Interviewer: A leucine on a helix of our target, a bacterial DUF5615 domain-containing protein, lies right against the helical minibinder we start from.

The target sequence is: MKFLLDVLVERAIAEWLREEGYDVVEVREIDSHLPDSAILQVALQENRIIITMDKDFGELAVRQGHSHCGIIRLPDVTILARKALLQSILQNRSDALSKGALITVGRQKIRIRYR

The starting binder is: NQEEIKELEDAFESLILLHVYVVESTMEAISKKYGGKEAEKEKKRALKILDKILEAMVKIYNALKKALKQ

This is the structural model for those sequences.
């Protein structure tokens, strides 16, 4: 799996994913001010799943019909908690990710939206 | 043992989601009780405690998962 990490997602998470053998690009490595529509385009062109903390990102993908290869939206918690959540999603939701799902962590629930 | 590992993975996910809920609820409660700099101080204090709890949860999970794979 290939990932594209939004600027709000910590570098330590990118490093952990690389240690696990994933192909990771961080938006800050391209341009820290890249708009969401450009992030979607890069992810689509490179077949990357987007990891973000931005609530509006899901709206762009769903309501405006932008194509994507998958999106994981993580909550505003500590880096340890985000890492634990992401590890669980990668472990338990690989089928949804292969289908390009939008995965959001809501109140006490992981929500999966298919295209 | 694969069924046991799956049950452990599912249980740990539920525990992480509960931890996230507690973090969010604690931050909300602090914001209602305190303002400005005091709220930020109390949030940092609470997050340190919550991270220590999560660290212990992760260590227990990893130890159990390793034992079940043997």
């Amino acid at each position: 799996m290939k990932f594209l990490l939004d600027v709000l997602v910590e570098r330590a998470i990118a490093e952990w994913l690389r240690e696990e053998g994933y192909d990771v690009v961080e938006v800050r490595e391209i341009d820290s001010h890249l708009p969401d529509s450009a992030i979607l385009q890069v992810a689509l062109q490179e077949n990357r799943i987007i990891i973000t903390m931005d609530k509006d990102f899901g709206e762009l993908a769903v309501r405006q019909g932008h194509s994507h290869c998958g999106i994981i939206r993580l909550p505003d918690v500590t880096i340890l908690a985000r890492k634990a959540l992401l590890q669980s999603i990668l472990q338990n939701r690989s089928d949804a990710l292969s289908k390009g799902a939008l995965i959001t962590v809501g109140r006490q629930k992981i929500r999966i939206r298919y295209r | 043992n694969q069924e046991e590992i799956k049950e452990l993975e599912d249980a740990f996910e539920s525990l992480i989601l509960l931890h996230v809920y507690v973090v969010e609820s604690t931050m909300e409660a602090i914001s209602k009780k305190y303002g400005g700099k005091e709220a930020e101080k109390e949030k940092k204090r609470a997050l340190k405690i919550l991270d220590k709890i999560l660290e212990a949860m992760v260590k227990i999970y990893n130890a159990l998962k390793k034992a079940l794979k043997q």

What surrounds that leucine?

Designer: That is the target's L80, which meets binder helix 2. Binder helix 1 covers the target's L85 and I110 and forms a salt bridge to its R93. Every residue we mention above position 70 is the target's. All structures and effects here are computed predictions, and real binding may differ.

Interviewer: What happens with E13Y and D51Y, one on each binder helix?

Designer: Predicted binding is greatly reduced. E13 supplies that salt bridge and hydrogen bonds to S88 and N92, while D51 bonds to T78. The mutant has no reliable placement, so either loss could be responsible.

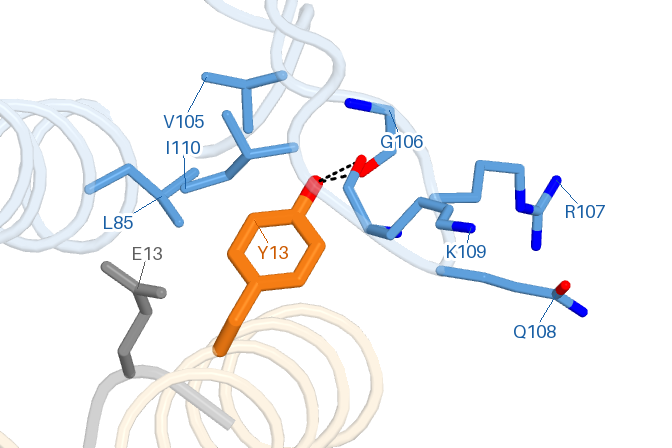
E13Y near L85 and I110, with the old side chain gray, the new one orange and target residues blue. These views use one predicted model apiece and draw its polar contacts as dashes; only those that persist from model to model count as bonds in the text.

Interviewer: And S14D with L54M?

Designer: Predicted affinity rises, and this becomes the working design. Position 14 makes no lasting target contact, and methionine rests on L80 and A81 just as leucine does. The contacts don't explain the gain.

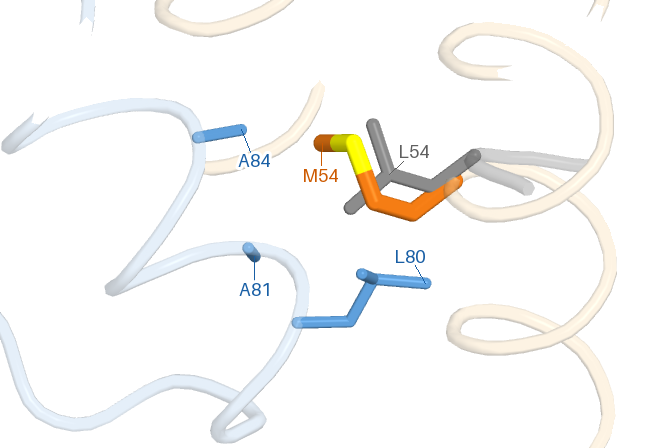
L54M beside the target's L80, A81 and A84.

Interviewer: How about I5D, M54L and E55K?

Designer: Predicted affinity falls sharply, so they are dropped. Positions 54 and 55 keep their partners and position 5 stays off the target, but the binder shifts, bringing its K6 near the target's R93. Repulsion between those positive charges may contribute.

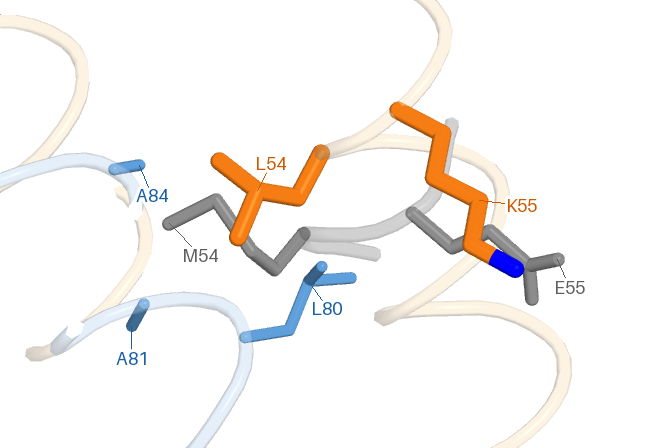
M54L and E55K near the target's L80 and A81.

Interviewer: What does L17F do on helix 1?

Designer: It is expected to enhance affinity, and it is kept. Leucine touches the target's Q108, K109 and I110; phenylalanine also reaches L85, V105 and R107. The ring probably fills the space between the target's helix and loop more completely. The binder's E24 also gains a salt bridge to R107.

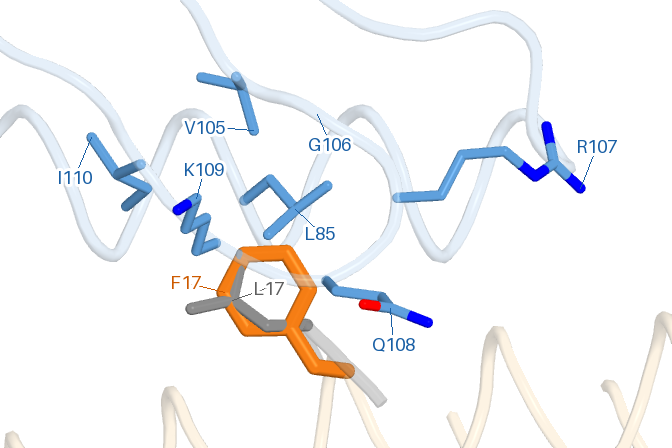
L17F among the target's L85 and V105 through I110.

Interviewer: Suppose F17L comes with V58I?

Designer: Predicted binding is about unchanged, and the working design keeps F17. Leucine gives up the ring's extra contacts, while isoleucine reaches L80, where valine only grazes A84 and Q87. One change may offset the other.

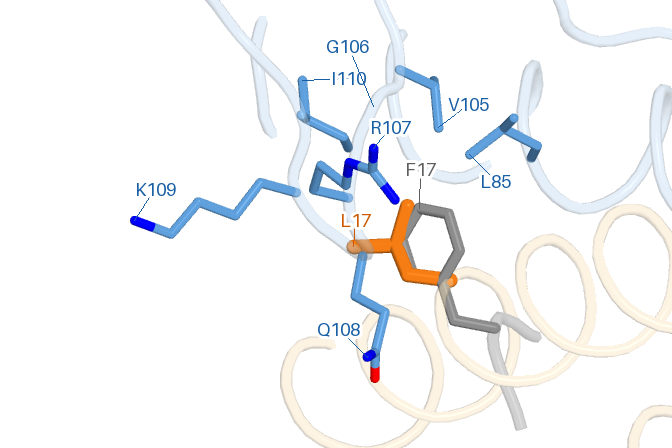
F17L beside the target's L85, Q108 and I110.

Interviewer: What about H19F, D51E and V58F?

Designer: Predicted binding is improved, and all three join the working design. F19 lies against L80 and A84, where histidine has no stable contact. F58 extends along Q87, S88 and Q91, and position 51 stays on L80. Broader coverage of the target helix plausibly helps, though no mutation can be credited alone.

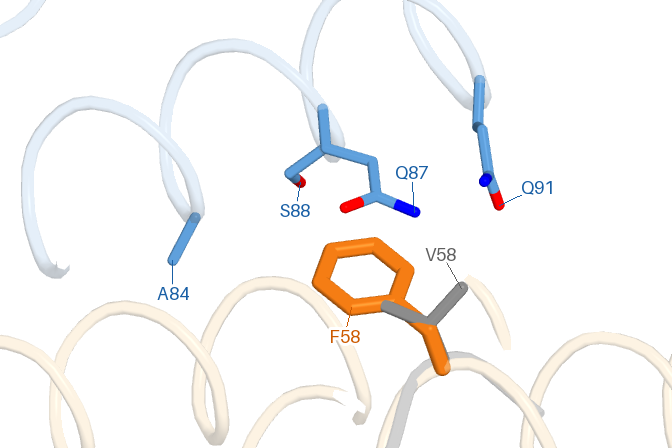
V58F near the target's Q87, S88 and Q91, with the old binder overlaid on the new pose.

Interviewer: How do I16K and V23A fare?

Designer: They are expected to reduce affinity greatly. Lysine adds a hydrogen bond to S88 but puts a charge against the nonpolar L85. Alanine loses valine's contact with A81 and hardly reaches T78. Both burying a charge and loosening the packing could be costly.

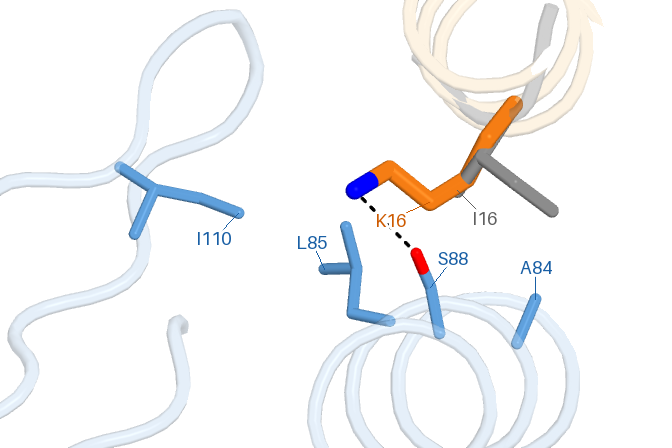
I16K beside the target's L85 and S88.

Interviewer: And M27L, further along helix 1?

Designer: Predicted affinity holds about level, so M27 stays. Either nonpolar side chain rests against the target's T78.

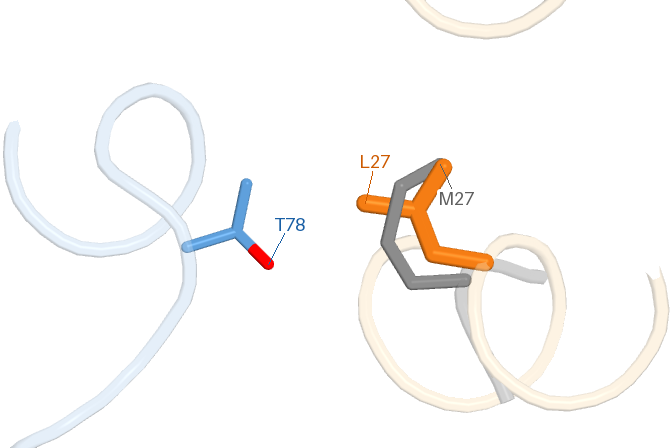
M27L next to the target's T78.

Interviewer: What if F58Y adds a hydroxyl?

Designer: Predicted binding is essentially unchanged, and F58 remains. Tyrosine still touches Q87 and Q91 and hydrogen bonds to the backbone of A84 and S88. Those bonds may only repay the cost of taking the hydroxyl out of water.

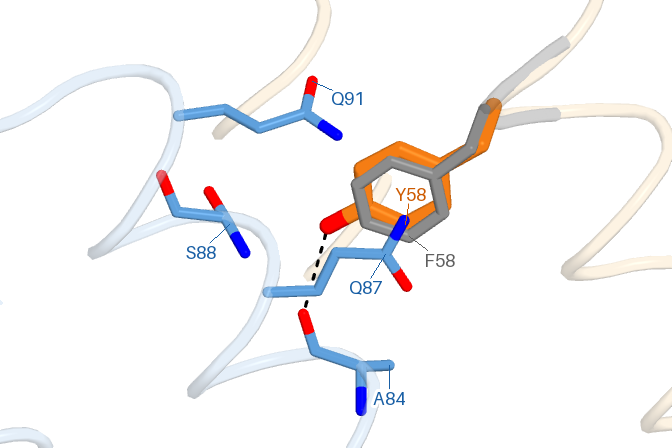
F58Y alongside the target's A84, Q87, S88 and Q91.

Interviewer: What comes of F17G with L50I?

Designer: Predicted affinity falls. Glycine has no side chain to span L85 and the target loop, and only brushes R107. Isoleucine at 50 sits more closely on L80, apparently without making up for that. Glycine may also destabilize helix 1.

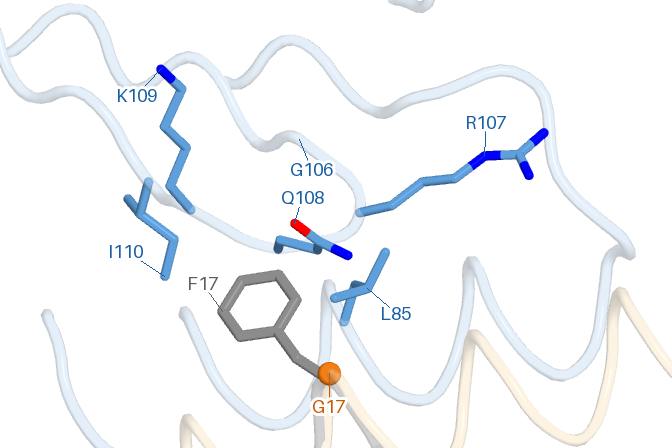
F17G near the target's L85, R107 and I110.

Interviewer: And F12Y with F17I?

Designer: Predicted binding is reduced. Position 12 goes from grazing N92 to resting on S88, but isoleucine keeps only Q108 of the ring's partners. That shorter reach is a likely cause, though the pair isn't separated.

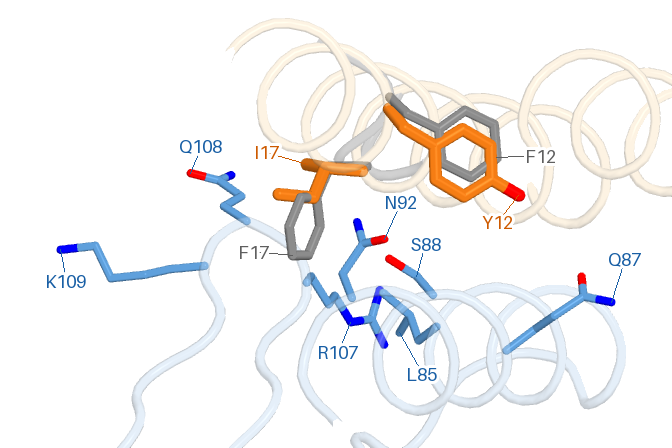
F17I and F12Y with the target's L85, S88, N92 and Q108.

Interviewer: How does M54Q do on helix 2?

Designer: Expected affinity barely moves, so M54 is retained. Glutamine still touches L80 and A84, trading contact with K83 for a hydrogen bond to the backbone of L80. A polar side chain of similar length seems acceptable here.

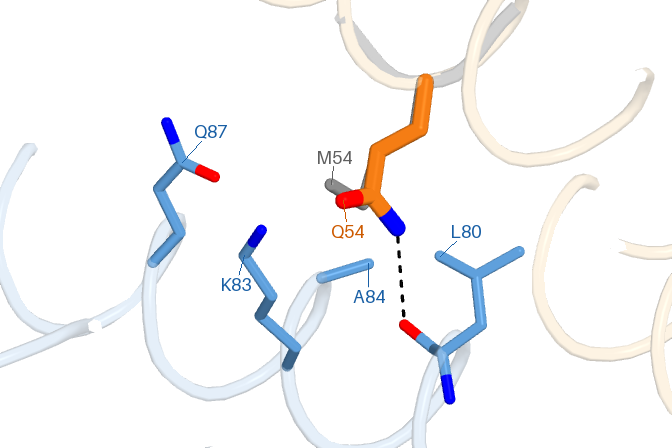
M54Q beside the target's L80, K83 and A84.

Interviewer: What of M27Q and K65I?

Designer: Predicted binding is about the same, and neither is kept. Glutamine loosens the contact with T78, and isoleucine loses lysine's faint touch on Q91 and N92. The binder's N62 gains a hydrogen bond to Q91. Both mutated positions look peripheral.

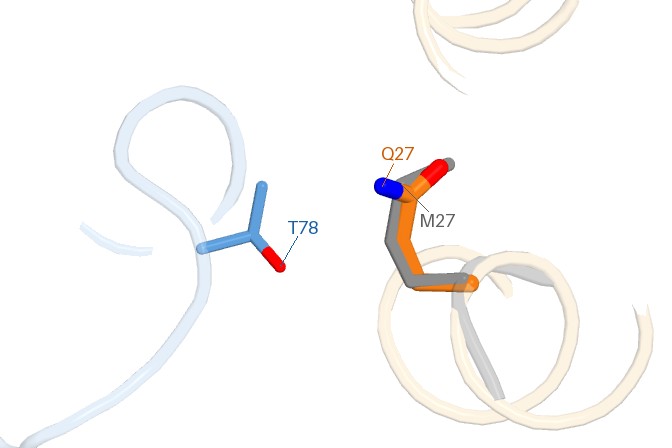
M27Q near the target's T78.

Interviewer: Does E51M alter anything?

Designer: It leaves predicted affinity roughly unchanged, and E51 stays. Both side chains lie against the target's L80, suggesting that this contact needs no charge.

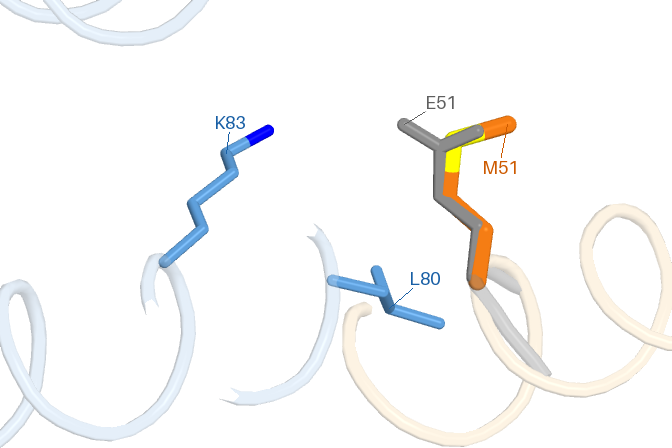
E51M by the target's L80 and K83.

Interviewer: What about F17V alone?

Designer: That is expected to reduce affinity. Valine touches Q108 but loses L85, R107, K109 and I110. With no accompanying mutation, the loss traces to position 17, where a short, branched side chain seems unable to bridge the gap.

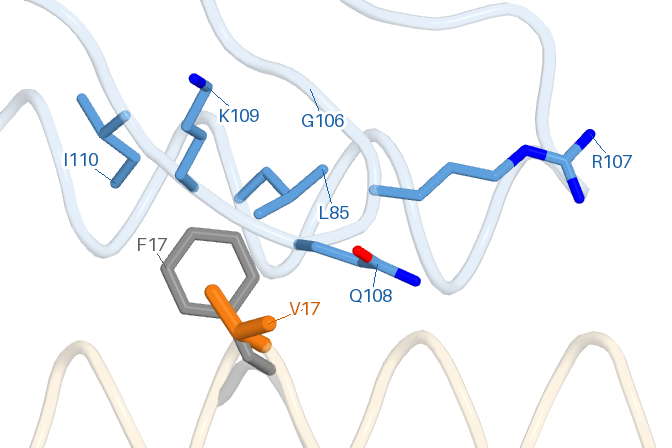
F17V facing the target's L85 and G106 through I110.

Interviewer: And the mutant with E13A, F17W and E24D?

Designer: Predicted affinity falls steeply. Alanine removes the R93 salt bridge and a contact with I110. Tryptophan reaches V105 and G106 but leaves R107 and I110, while aspartate preserves glutamate's hydrogen bonds to T78. The salt bridge is a reasonable suspect, but the larger ring and shorter acid may share the blame.

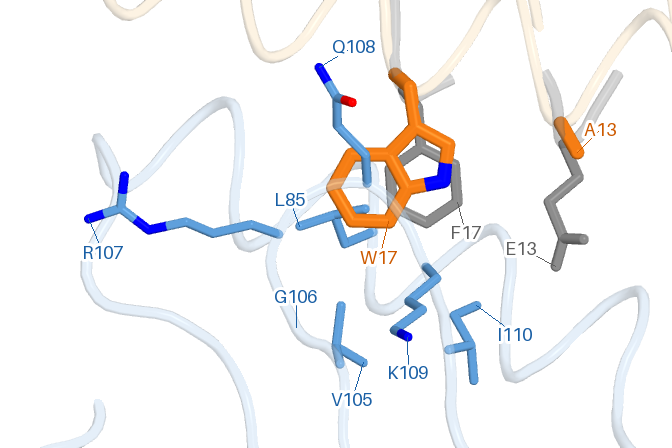
F17W and E13A near the target's L85, V105 and I110.

Interviewer: How about M54L, Y61H and N62F?

Designer: Predicted binding is nearly unchanged, so the working design stands. Leucine keeps A84 but loses L80 and K83. Histidine hydrogen bonds to N92 as tyrosine does, and position 62 loses only a glancing contact with Q91.

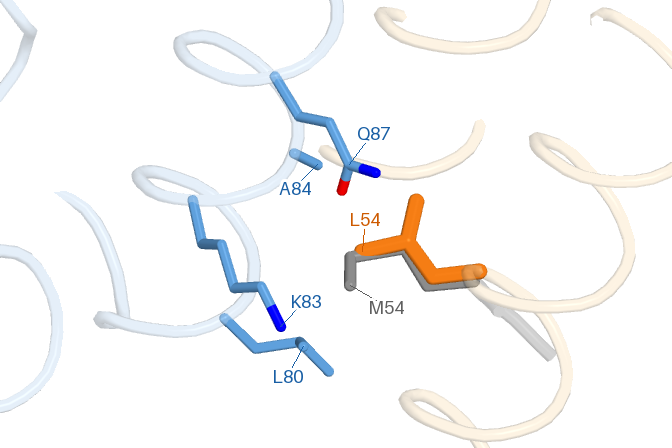
M54L with the target's L80, K83 and A84.

Interviewer: And N62G?

Designer: There is little change in predicted affinity, and N62 is retained. Asparagine only skims the target's Q91, so glycine, which makes no stable contact, probably has little to lose.

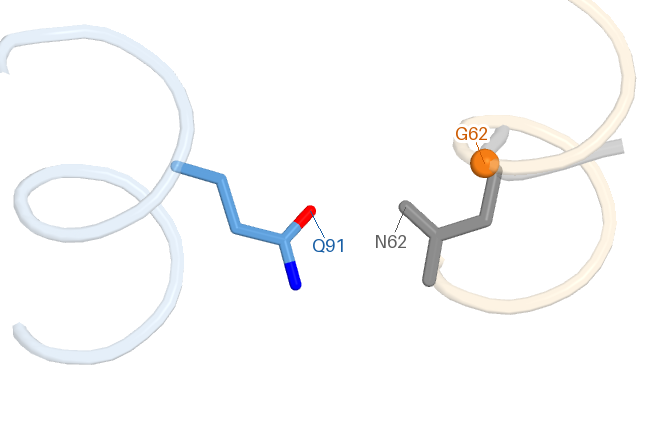
N62G near the target's Q91.

Interviewer: Which design comes out best overall?

Designer: The one carrying S14D, L17F, H19F, D51E, L54M and V58F. Its predicted binding is greatly improved over the start, and its interface is modelled with confidence.

Its sequence is: NQEEIKELEDAFEDLIFLFVYVVESTMEAISKKYGGKEAEKEKKRALKILEKIMEAMFKIYNALKKALKQ

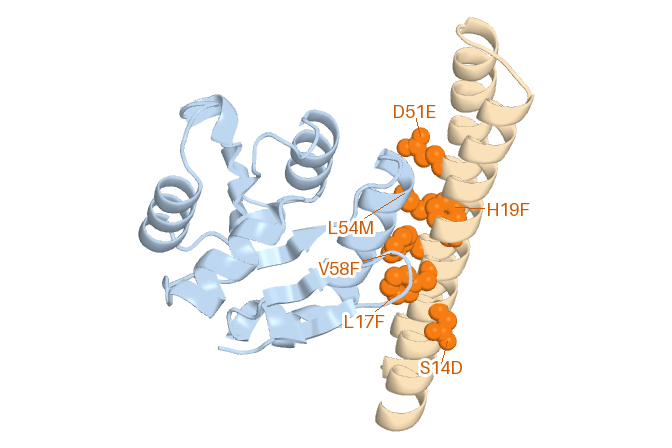
The whole final complex, with the target pale blue, the binder pale orange and side chains that differ from the start as orange spheres.

Interviewer: So what does this target want from a binder?

Designer: The predictions favor phenylalanine at binder position 17, between the target's L85 and the stretch from R107 to I110. Valine does worse there, as do mutants carrying glycine or isoleucine, although leucine holds level when paired with V58I. They also favor covering the target helix with F19 and an aromatic ring at 58, phenylalanine or tyrosine, though that gain comes as a package with E51.

Around this core, the favored design keeps nonpolar I16, V20 and V23 against the target's L85 and A81, E13 paired with its R93, and E24 hydrogen bonded to its T78. Positions 27, 51, 54 and 62 accept varied side chains, and extra hydrogen bonds from 54 or 58 bring no clear predicted gain. The predictions argue against removing the acid at 13, putting a charge at 16 while shrinking 23, or combining I5D and E55K with M54L, though each warning rests on mutants with several changes.